# Reading a minibinder's interface with S-adenosylmethionine decarboxylase proenzyme

The starting design is a 78-residue minibinder that lays two helices across the beta strands of its target, S-adenosylmethionine decarboxylase proenzyme.

Target sequence: MQRLGTHFLLEMAGCDSQLLDDAEWISATMLQAARAANTTILGSSFHKFSPQGVSGVIVIAESHLSIHTWPELGYAAVDVFTCGDRAMPQRACAHLLKAFAPEYHELQELARGLPRQAQAARLAEGKPVSWHSPGRQGWA

Starting design: GRENRERDERERIERILEMLLIAFEEAYQQFTRRLARLGGENPEEFRKAIRRYHEQFDAFLSKLIRLFVAAIEEERKS

In silico complex, binder last:
């Protein structure tokens, strides 16, 4: 099977709730991450939910980046899918981790036709994602 | 020209994305209320629910992107 893209799922916990509800800041930050990944942006849209929370998408050539936030949980999930030899999706993930500064994160490379590479090495730089109590106690 | 076509295509995809995000607002709200009910002593179910929501959204998005690309290719043939 020929593999044409790289797909990361980045989960972030313990983020600043005000940042997770700031659609303009999120939009700018996600676009910066896409540019850091050396991608060609075809279009984007970011939507603020009521009473809080943001979802957004950036479409790039035959792939995308997306984000969903839950400010009340300090949690965000980001999908980084890139194609082609020039794309550098790890740079997008690094940019987002620096910008959102989560207390905990998990980065997974998803199997889209190829064996995954060393995804576990990324957990060593941040605290492990702690899901033992994701309710009020786990995020406080 | 080419710049006008590319601008029109970007505006079209951004409108489609906006419509997708708006269409997902009720699902997001209902899912958020479910997360609130799962709080406390169900950490595994909480994480599984968030990941399933993310996966469902991504599946819809991927289909829309493929349909958009196909439509653009058809229009460029005319």

Helix 1 runs from target V59 and S44, past H47 and F49, to W70. Helix 2 returns from target Y75, past L9 and D79, to H64. Every structure and outcome here reflects a model's prediction, and none is a laboratory measurement.

## E18Y and L61T

Binder E18 grazes target S45, while binder L61 rests on target V57 and H64. What happens when they become tyrosine and threonine, respectively?

The variant scores far below the starting design, and the binder cannot be placed reliably. Threonine may be too polar beside target V57, or tyrosine too bulky, but their effects cannot be separated. Neither is kept.

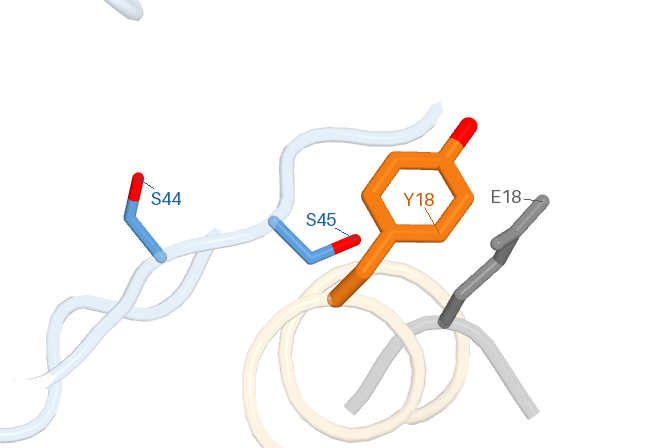
E18Y near target S44 and S45, overlaid on the earlier pose, with the old side chain gray, the new one orange and target residues blue. These views use one predicted model apiece and draw its polar contacts as dashes; the text goes by what most predictions agree on, which may be fewer bonds.

## E25D and S62N

Binder E25 hydrogen-bonds to target H47 and leans on target F49, and binder S62 only brushes target H64. Does it matter if the first shortens to aspartate and the second grows to asparagine?

The pair is predicted to be tolerated, scoring about level with the starting design, which stays in place. D25 keeps target F49 but loses the hydrogen bond, and N62 skims target H64 and R112. That hydrogen bond seems dispensable in this setting.

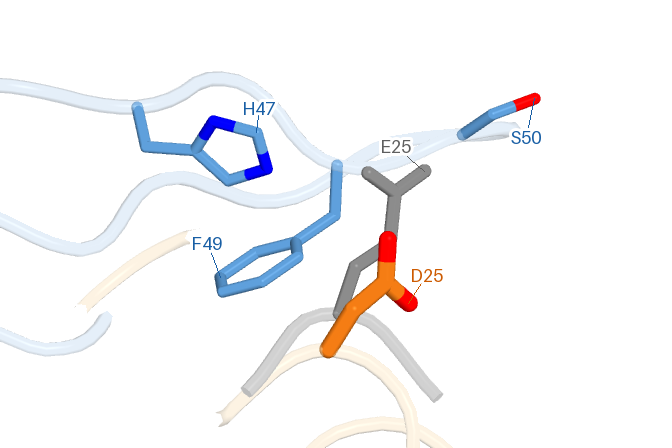
E25D with target H47, F49 and S50.

## L21V and N42V

Binder L21 nestles among target S45, F46, H47 and S55, whereas binder N42, in a loop, has no lasting contact. How does valine fare at both?

The combination is predicted to be severely damaging, leaving no dependable pose, and is dropped. Valine is shorter than leucine and less comfortable in a helix, so position 21 is the likelier cause, though the loop substitution may contribute.

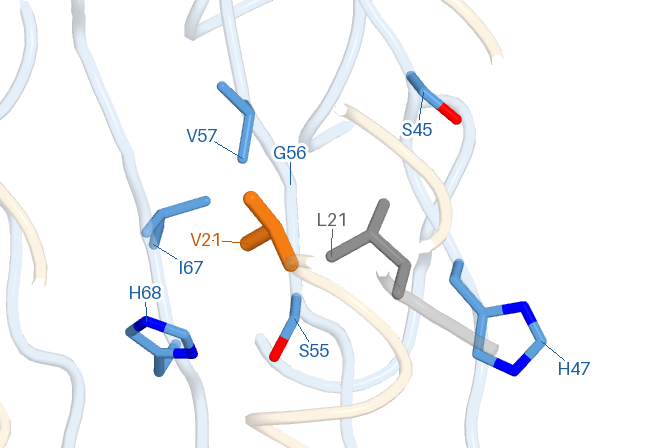
L21V overlaid on the earlier pose, near target S45, H47, S55 and V57.

## L61V

Binder L61 lies against target V57 and H64. What does a smaller, still nonpolar valine do here on its own?

It scores above the starting design, making this the best design so far, and L61V is carried forward. V61 keeps the same partners. Elsewhere, binder R47 gains a salt bridge to target E11, binder F57 meets target S66 and binder D58 settles against target H64, while binder Y53 leaves target W70. The smaller side chain may let helix 2 seat more snugly.

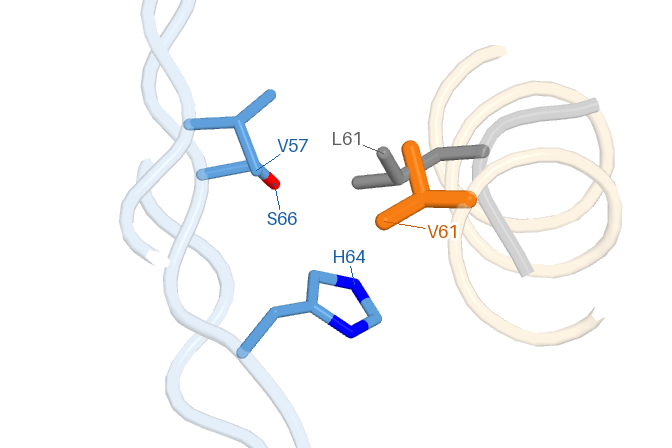
L61V with target V57, H64 and S66.

## E14K

Binder E14 covers target G43 and S44 and hydrogen-bonds to the backbone of the latter. What follows when lysine reverses its charge?

The variant scores below the best design so far. K14 makes only glancing contact with target S44 and S45. Lysine's side chain cannot accept a hydrogen bond as glutamate's does, which probably explains the loss. E14 stays.

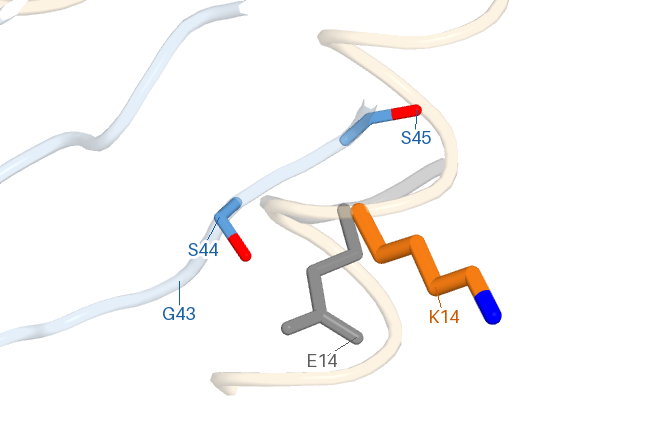
E14K with target G43, S44 and S45.

## L21F and T32Q

Binder L21 contacts target S45, F46, H47 and S55, and binder T32 both touches and hydrogen-bonds to target W70. How do the larger phenylalanine and glutamine compare?

Together they are predicted to be highly damaging, and neither is retained. F21 trades target F46 for G56, and Q32 stays against target W70 without the hydrogen bond. Either the ring's different fit or the missing bond could be responsible.

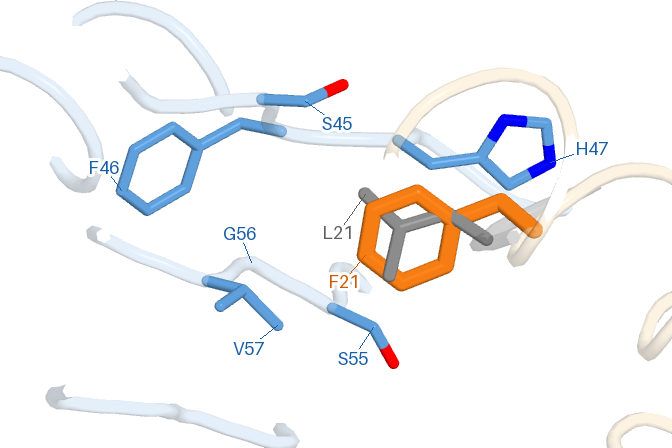
L21F with target S45, F46, H47, S55, G56 and V57.

## I13K and F57L

Binder I13 sits on target V59, and binder F57 spans target V57, S66 and H68. What comes of lysine at 13 with leucine at 57?

This variant falls far below the best design so far, with no trustworthy placement, and is set aside. A charge beside target V59 and the removal of a broad aromatic ring could each disrupt nonpolar packing.

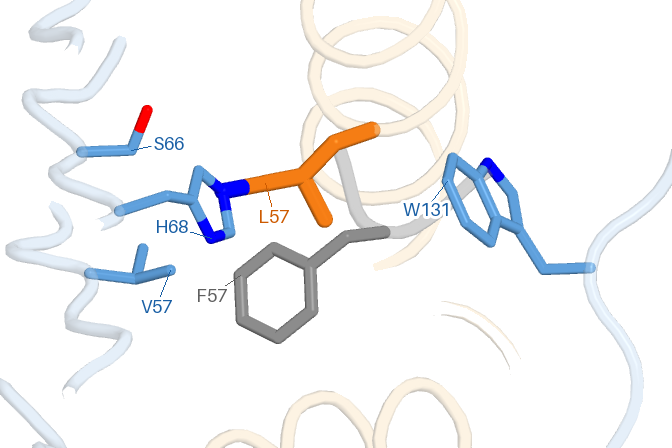
F57L with target V57, S66, H68 and W131.

## I50L

Binder I50 lies against the rings of target W70 and Y75. Does the interface distinguish isoleucine from its isomer, leucine?

It does: the substitution is predicted to be damaging, so I50 stays. L50 touches the same rings, but binder F46 loses target Y75 and binder F57 loses target S66. The different branching may nudge helix 2 out of its seat.

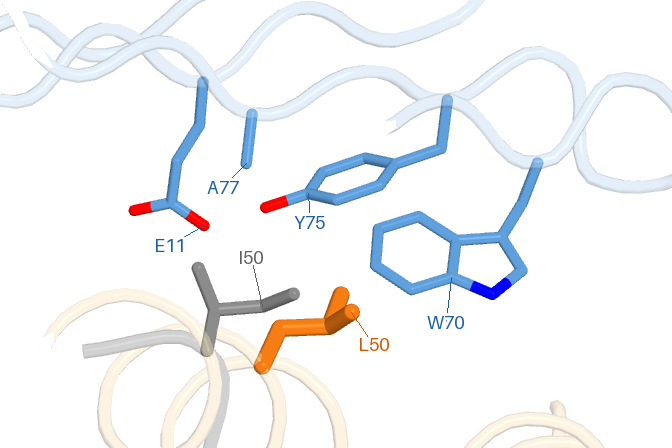
I50L with target E11, W70, Y75 and A77.

## L17I and I50M

Binder L17 covers target S44, S45, V57 and V59, while binder I50 meets target W70 and Y75. What if they become isoleucine and methionine?

The pair scores below the best design so far and is not adopted. Both positions keep their partners, and M50 also reaches target A77, so the local contacts do not explain the result. Binder R51 loses a hydrogen bond to target Q108 and binder F57 leaves target S66, perhaps reflecting a small shift in seating.

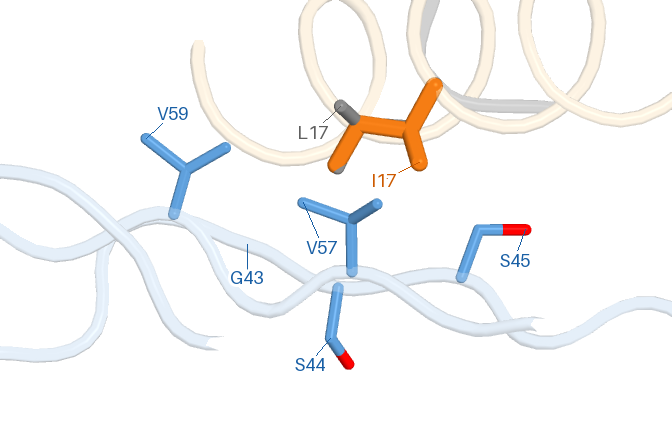
L17I with target G43, S44, S45, V57 and V59.

## I13V and R47V

Binder I13 touches target V59, and binder R47 forms salt bridges with target E11 and E106. What is the effect of valine in both places?

It is predicted to be damaging, and both substitutions are discarded. V13 still reaches target V59, but V47 scarcely meets target E11. The lost charge pairing is a plausible cause, even though binder R51 picks up target E106. A cost from I13V cannot be excluded.

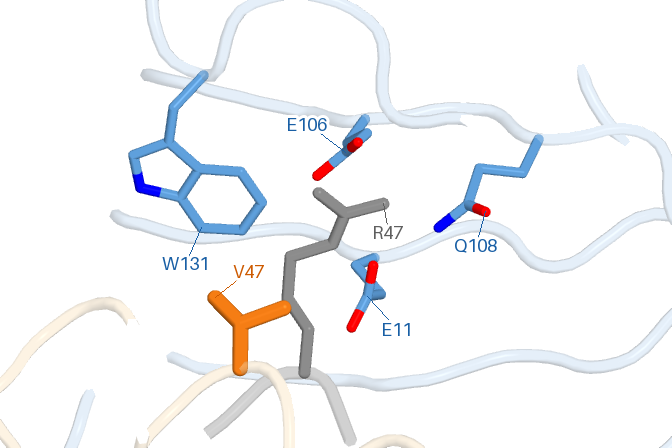
R47V with target E11, E106, Q108 and W131.

## L21F and S62D

Binder L21 sits among target S45, F46, H47 and S55, and binder S62 is just within reach of target H64. How does phenylalanine at 21 do when its companion is aspartate at 62?

The variant scores below the best design so far, which stands. F21 gains target G56 and V57 but again loses F46, while D62 brushes target S63, H64 and F81. Both variants containing F21 decline, suggesting that leucine fits better, although neither isolates the substitution.

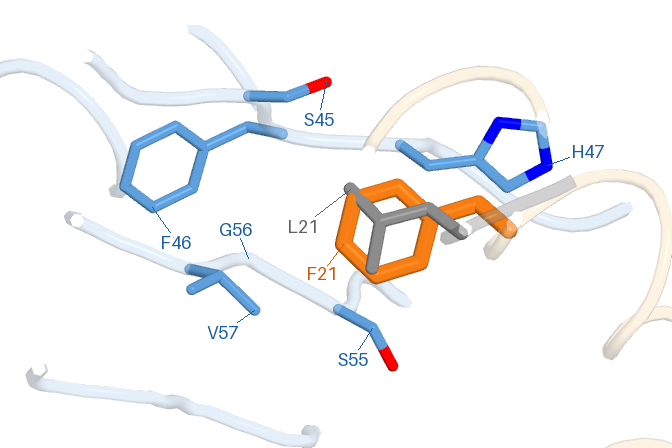
L21F among target S45, F46, H47, S55, G56 and V57.

## D58P

Binder D58 hydrogen-bonds to target H64 and S66 and pairs with target R112, yet lies close to the like charge of target D79. What does exchanging it for proline bring?

The substitution is predicted to be severely damaging, and no reliable pose emerges. Proline cannot make those side-chain bonds and tends to break helices, so both binding chemistry and fold may suffer. D58 remains.

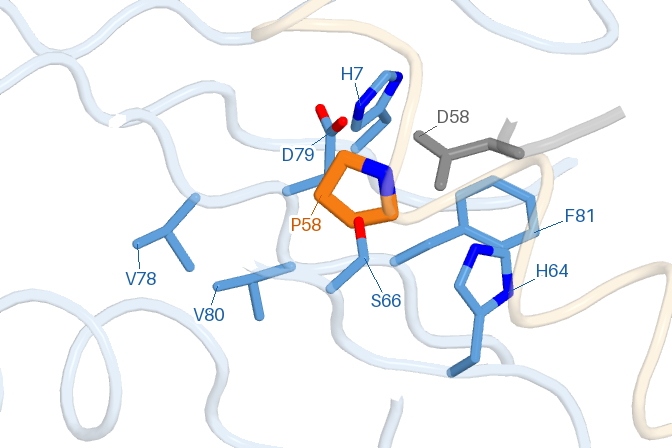
D58P overlaid on the earlier pose, near target H64, S66, D79 and F81.

## I50N

Binder I50 faces target W70 and Y75, aromatic residues that also carry hydrogen-bonding groups. How does asparagine suit them?

It scores far below the best design so far, leaves the binder's placement uncertain and is dropped. Burying an amide probably costs more than any new bond returns. Together with the leucine and methionine variants, this suggests that both nonpolar character and shape matter here.

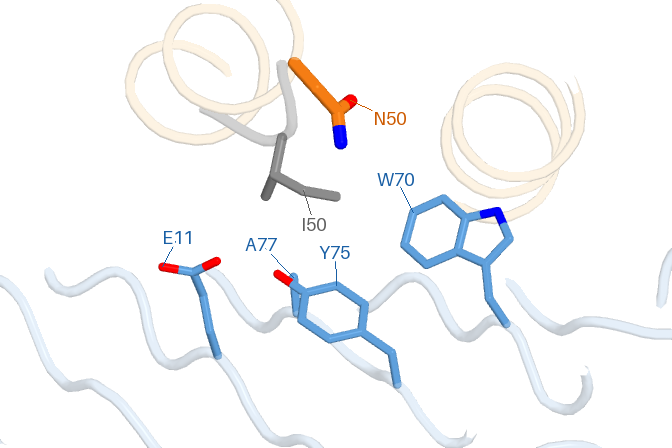
I50N overlaid on the earlier pose, near target E11, W70, Y75 and A77.

## R51F and H54R

Binder R51 hydrogen-bonds to target Q108. Binder H54 contacts target L9, H68, A77, V78 and D79, hydrogen-bonding to the last. What happens with phenylalanine at 51 and arginine at 54?

The pair is predicted to be advantageous, and both join V61 in the best design so far. F51 lies on target L9. R54 touches target A77, hydrogen-bonds to the backbone of target V78 and forms a salt bridge with target D79. The ring seems to take over the nonpolar contact while arginine answers an acidic site, but neither substitution can be credited alone.

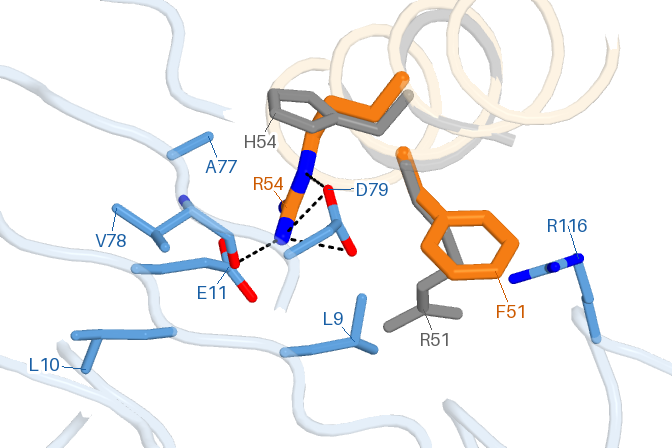
R51F and H54R with target L9, E11, A77, V78 and D79.

## T32Q and F57M

Binder T32 hydrogen-bonds to target W70, and binder F57 rests on target V57, S66 and H68. Where do glutamine at 32 and methionine at 57 leave the design?

They leave it far below the best design so far and are not kept. Q32 still touches target W70 but bonds to target E72 instead, and M57 retains only target H68. The ring's lost coverage may matter, as may the threonine's bond, which both Q32 variants lack.

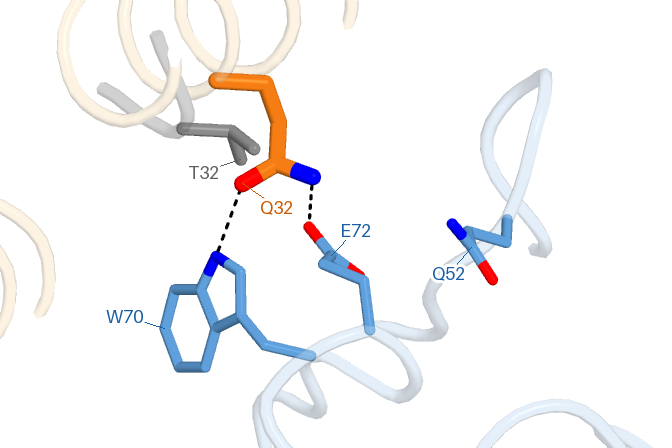
T32Q with target Q52, W70 and E72.

## I50M and D58R

Binder I50 now rests on target Y75. Binder D58 bonds to target H64 and S66, touches target F81 and remains near the acidic target D79. What do methionine at 50 and a positive arginine at 58 produce?

The result is predicted to be highly damaging, without a credible pose, and is set aside. Arginine may be too long for the aspartate's site and could repel binder R54, which already pairs with target D79. Methionine's share is unknown.

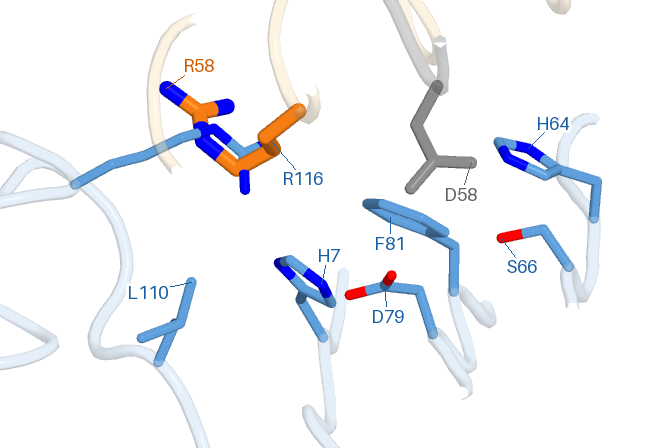
D58R overlaid on the earlier pose, near target H64, S66, D79 and F81.

## R47K and D58R

Binder R47 pairs with target E11 and E106 and lies against target W131, while binder D58 bonds to target H64 and S66. How does arginine at 58 fare alongside a charge-preserving lysine at 47?

This variant also scores far below the best design so far, cannot be positioned reliably and is dropped. D58R is common to both declines, making it the leading suspect, though it is never tested alone.

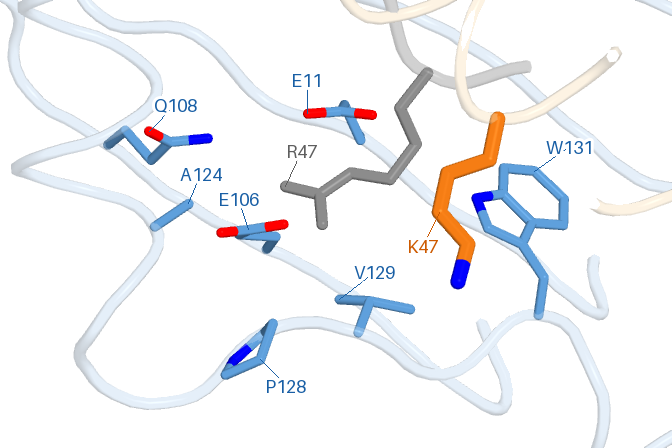
R47K overlaid on the earlier pose, near target E11, E106 and W131.

## L17V

Binder L17 reaches target S44, S45, V57 and V59. What does trimming leucine to valine do at this position?

It is predicted to be severely damaging, so L17 stays. V17 keeps only target S45 and V57, and binder D58 loses its hydrogen bond to target S66. Unlike position 61, this site appears to need leucine's reach and, given the isoleucine variant, perhaps its branching too.

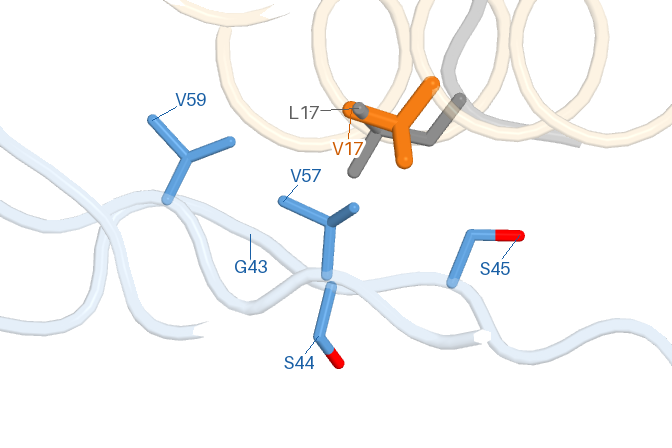
L17V with target G43, S44, S45, V57 and V59.

## What the target wants from a binder

The best design overall carries L61V, R51F and H54R. It scores far above the start, and its interface is predicted with confidence.

Final design: GRENRERDERERIERILEMLLIAFEEAYQQFTRRLARLGGENPEEFRKAIFRYREQFDAFVSKLIRLFVAAIEEERKS

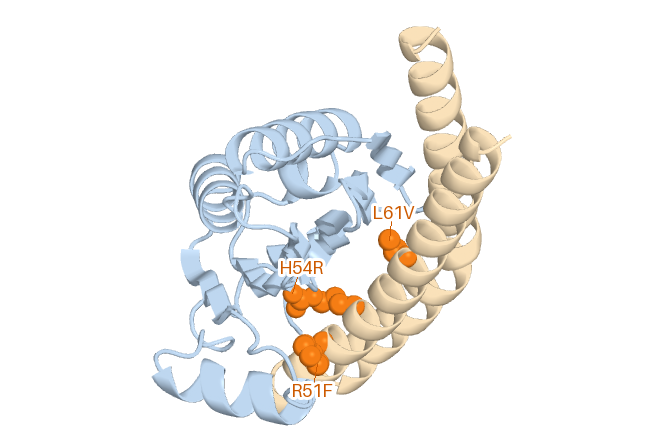
The final complex, with the target pale blue, the binder pale orange and the side chains changed by L61V, R51F and H54R as orange spheres.

On binder helix 1, the predictions favor leucine at 17 over target V57 and V59, and glutamate at 14 to bond with the backbone of target S44. Paired substitutions also point to leucine at 21 and to threonine at 32 against target W70. Positions 25 and 62 of the binder appear to allow modest changes.

On binder helix 2, they favor isoleucine at 50 beside target Y75 and a compact valine at 61. With less certainty about individual contributions, they support phenylalanines at 51 and 57, arginine at 47 for target E11 and E106, arginine at 54 for target D79, and aspartate at 58 for target H64 and S66.

The predictions argue against shortening binder L17, reversing the charge at 14, putting a polar amide at 50, or placing proline or arginine at 58. Even among nonpolar side chains, they favor matching shape to each site: the same leucine-to-valine substitution is predicted to help at 61 and to do great harm at 17.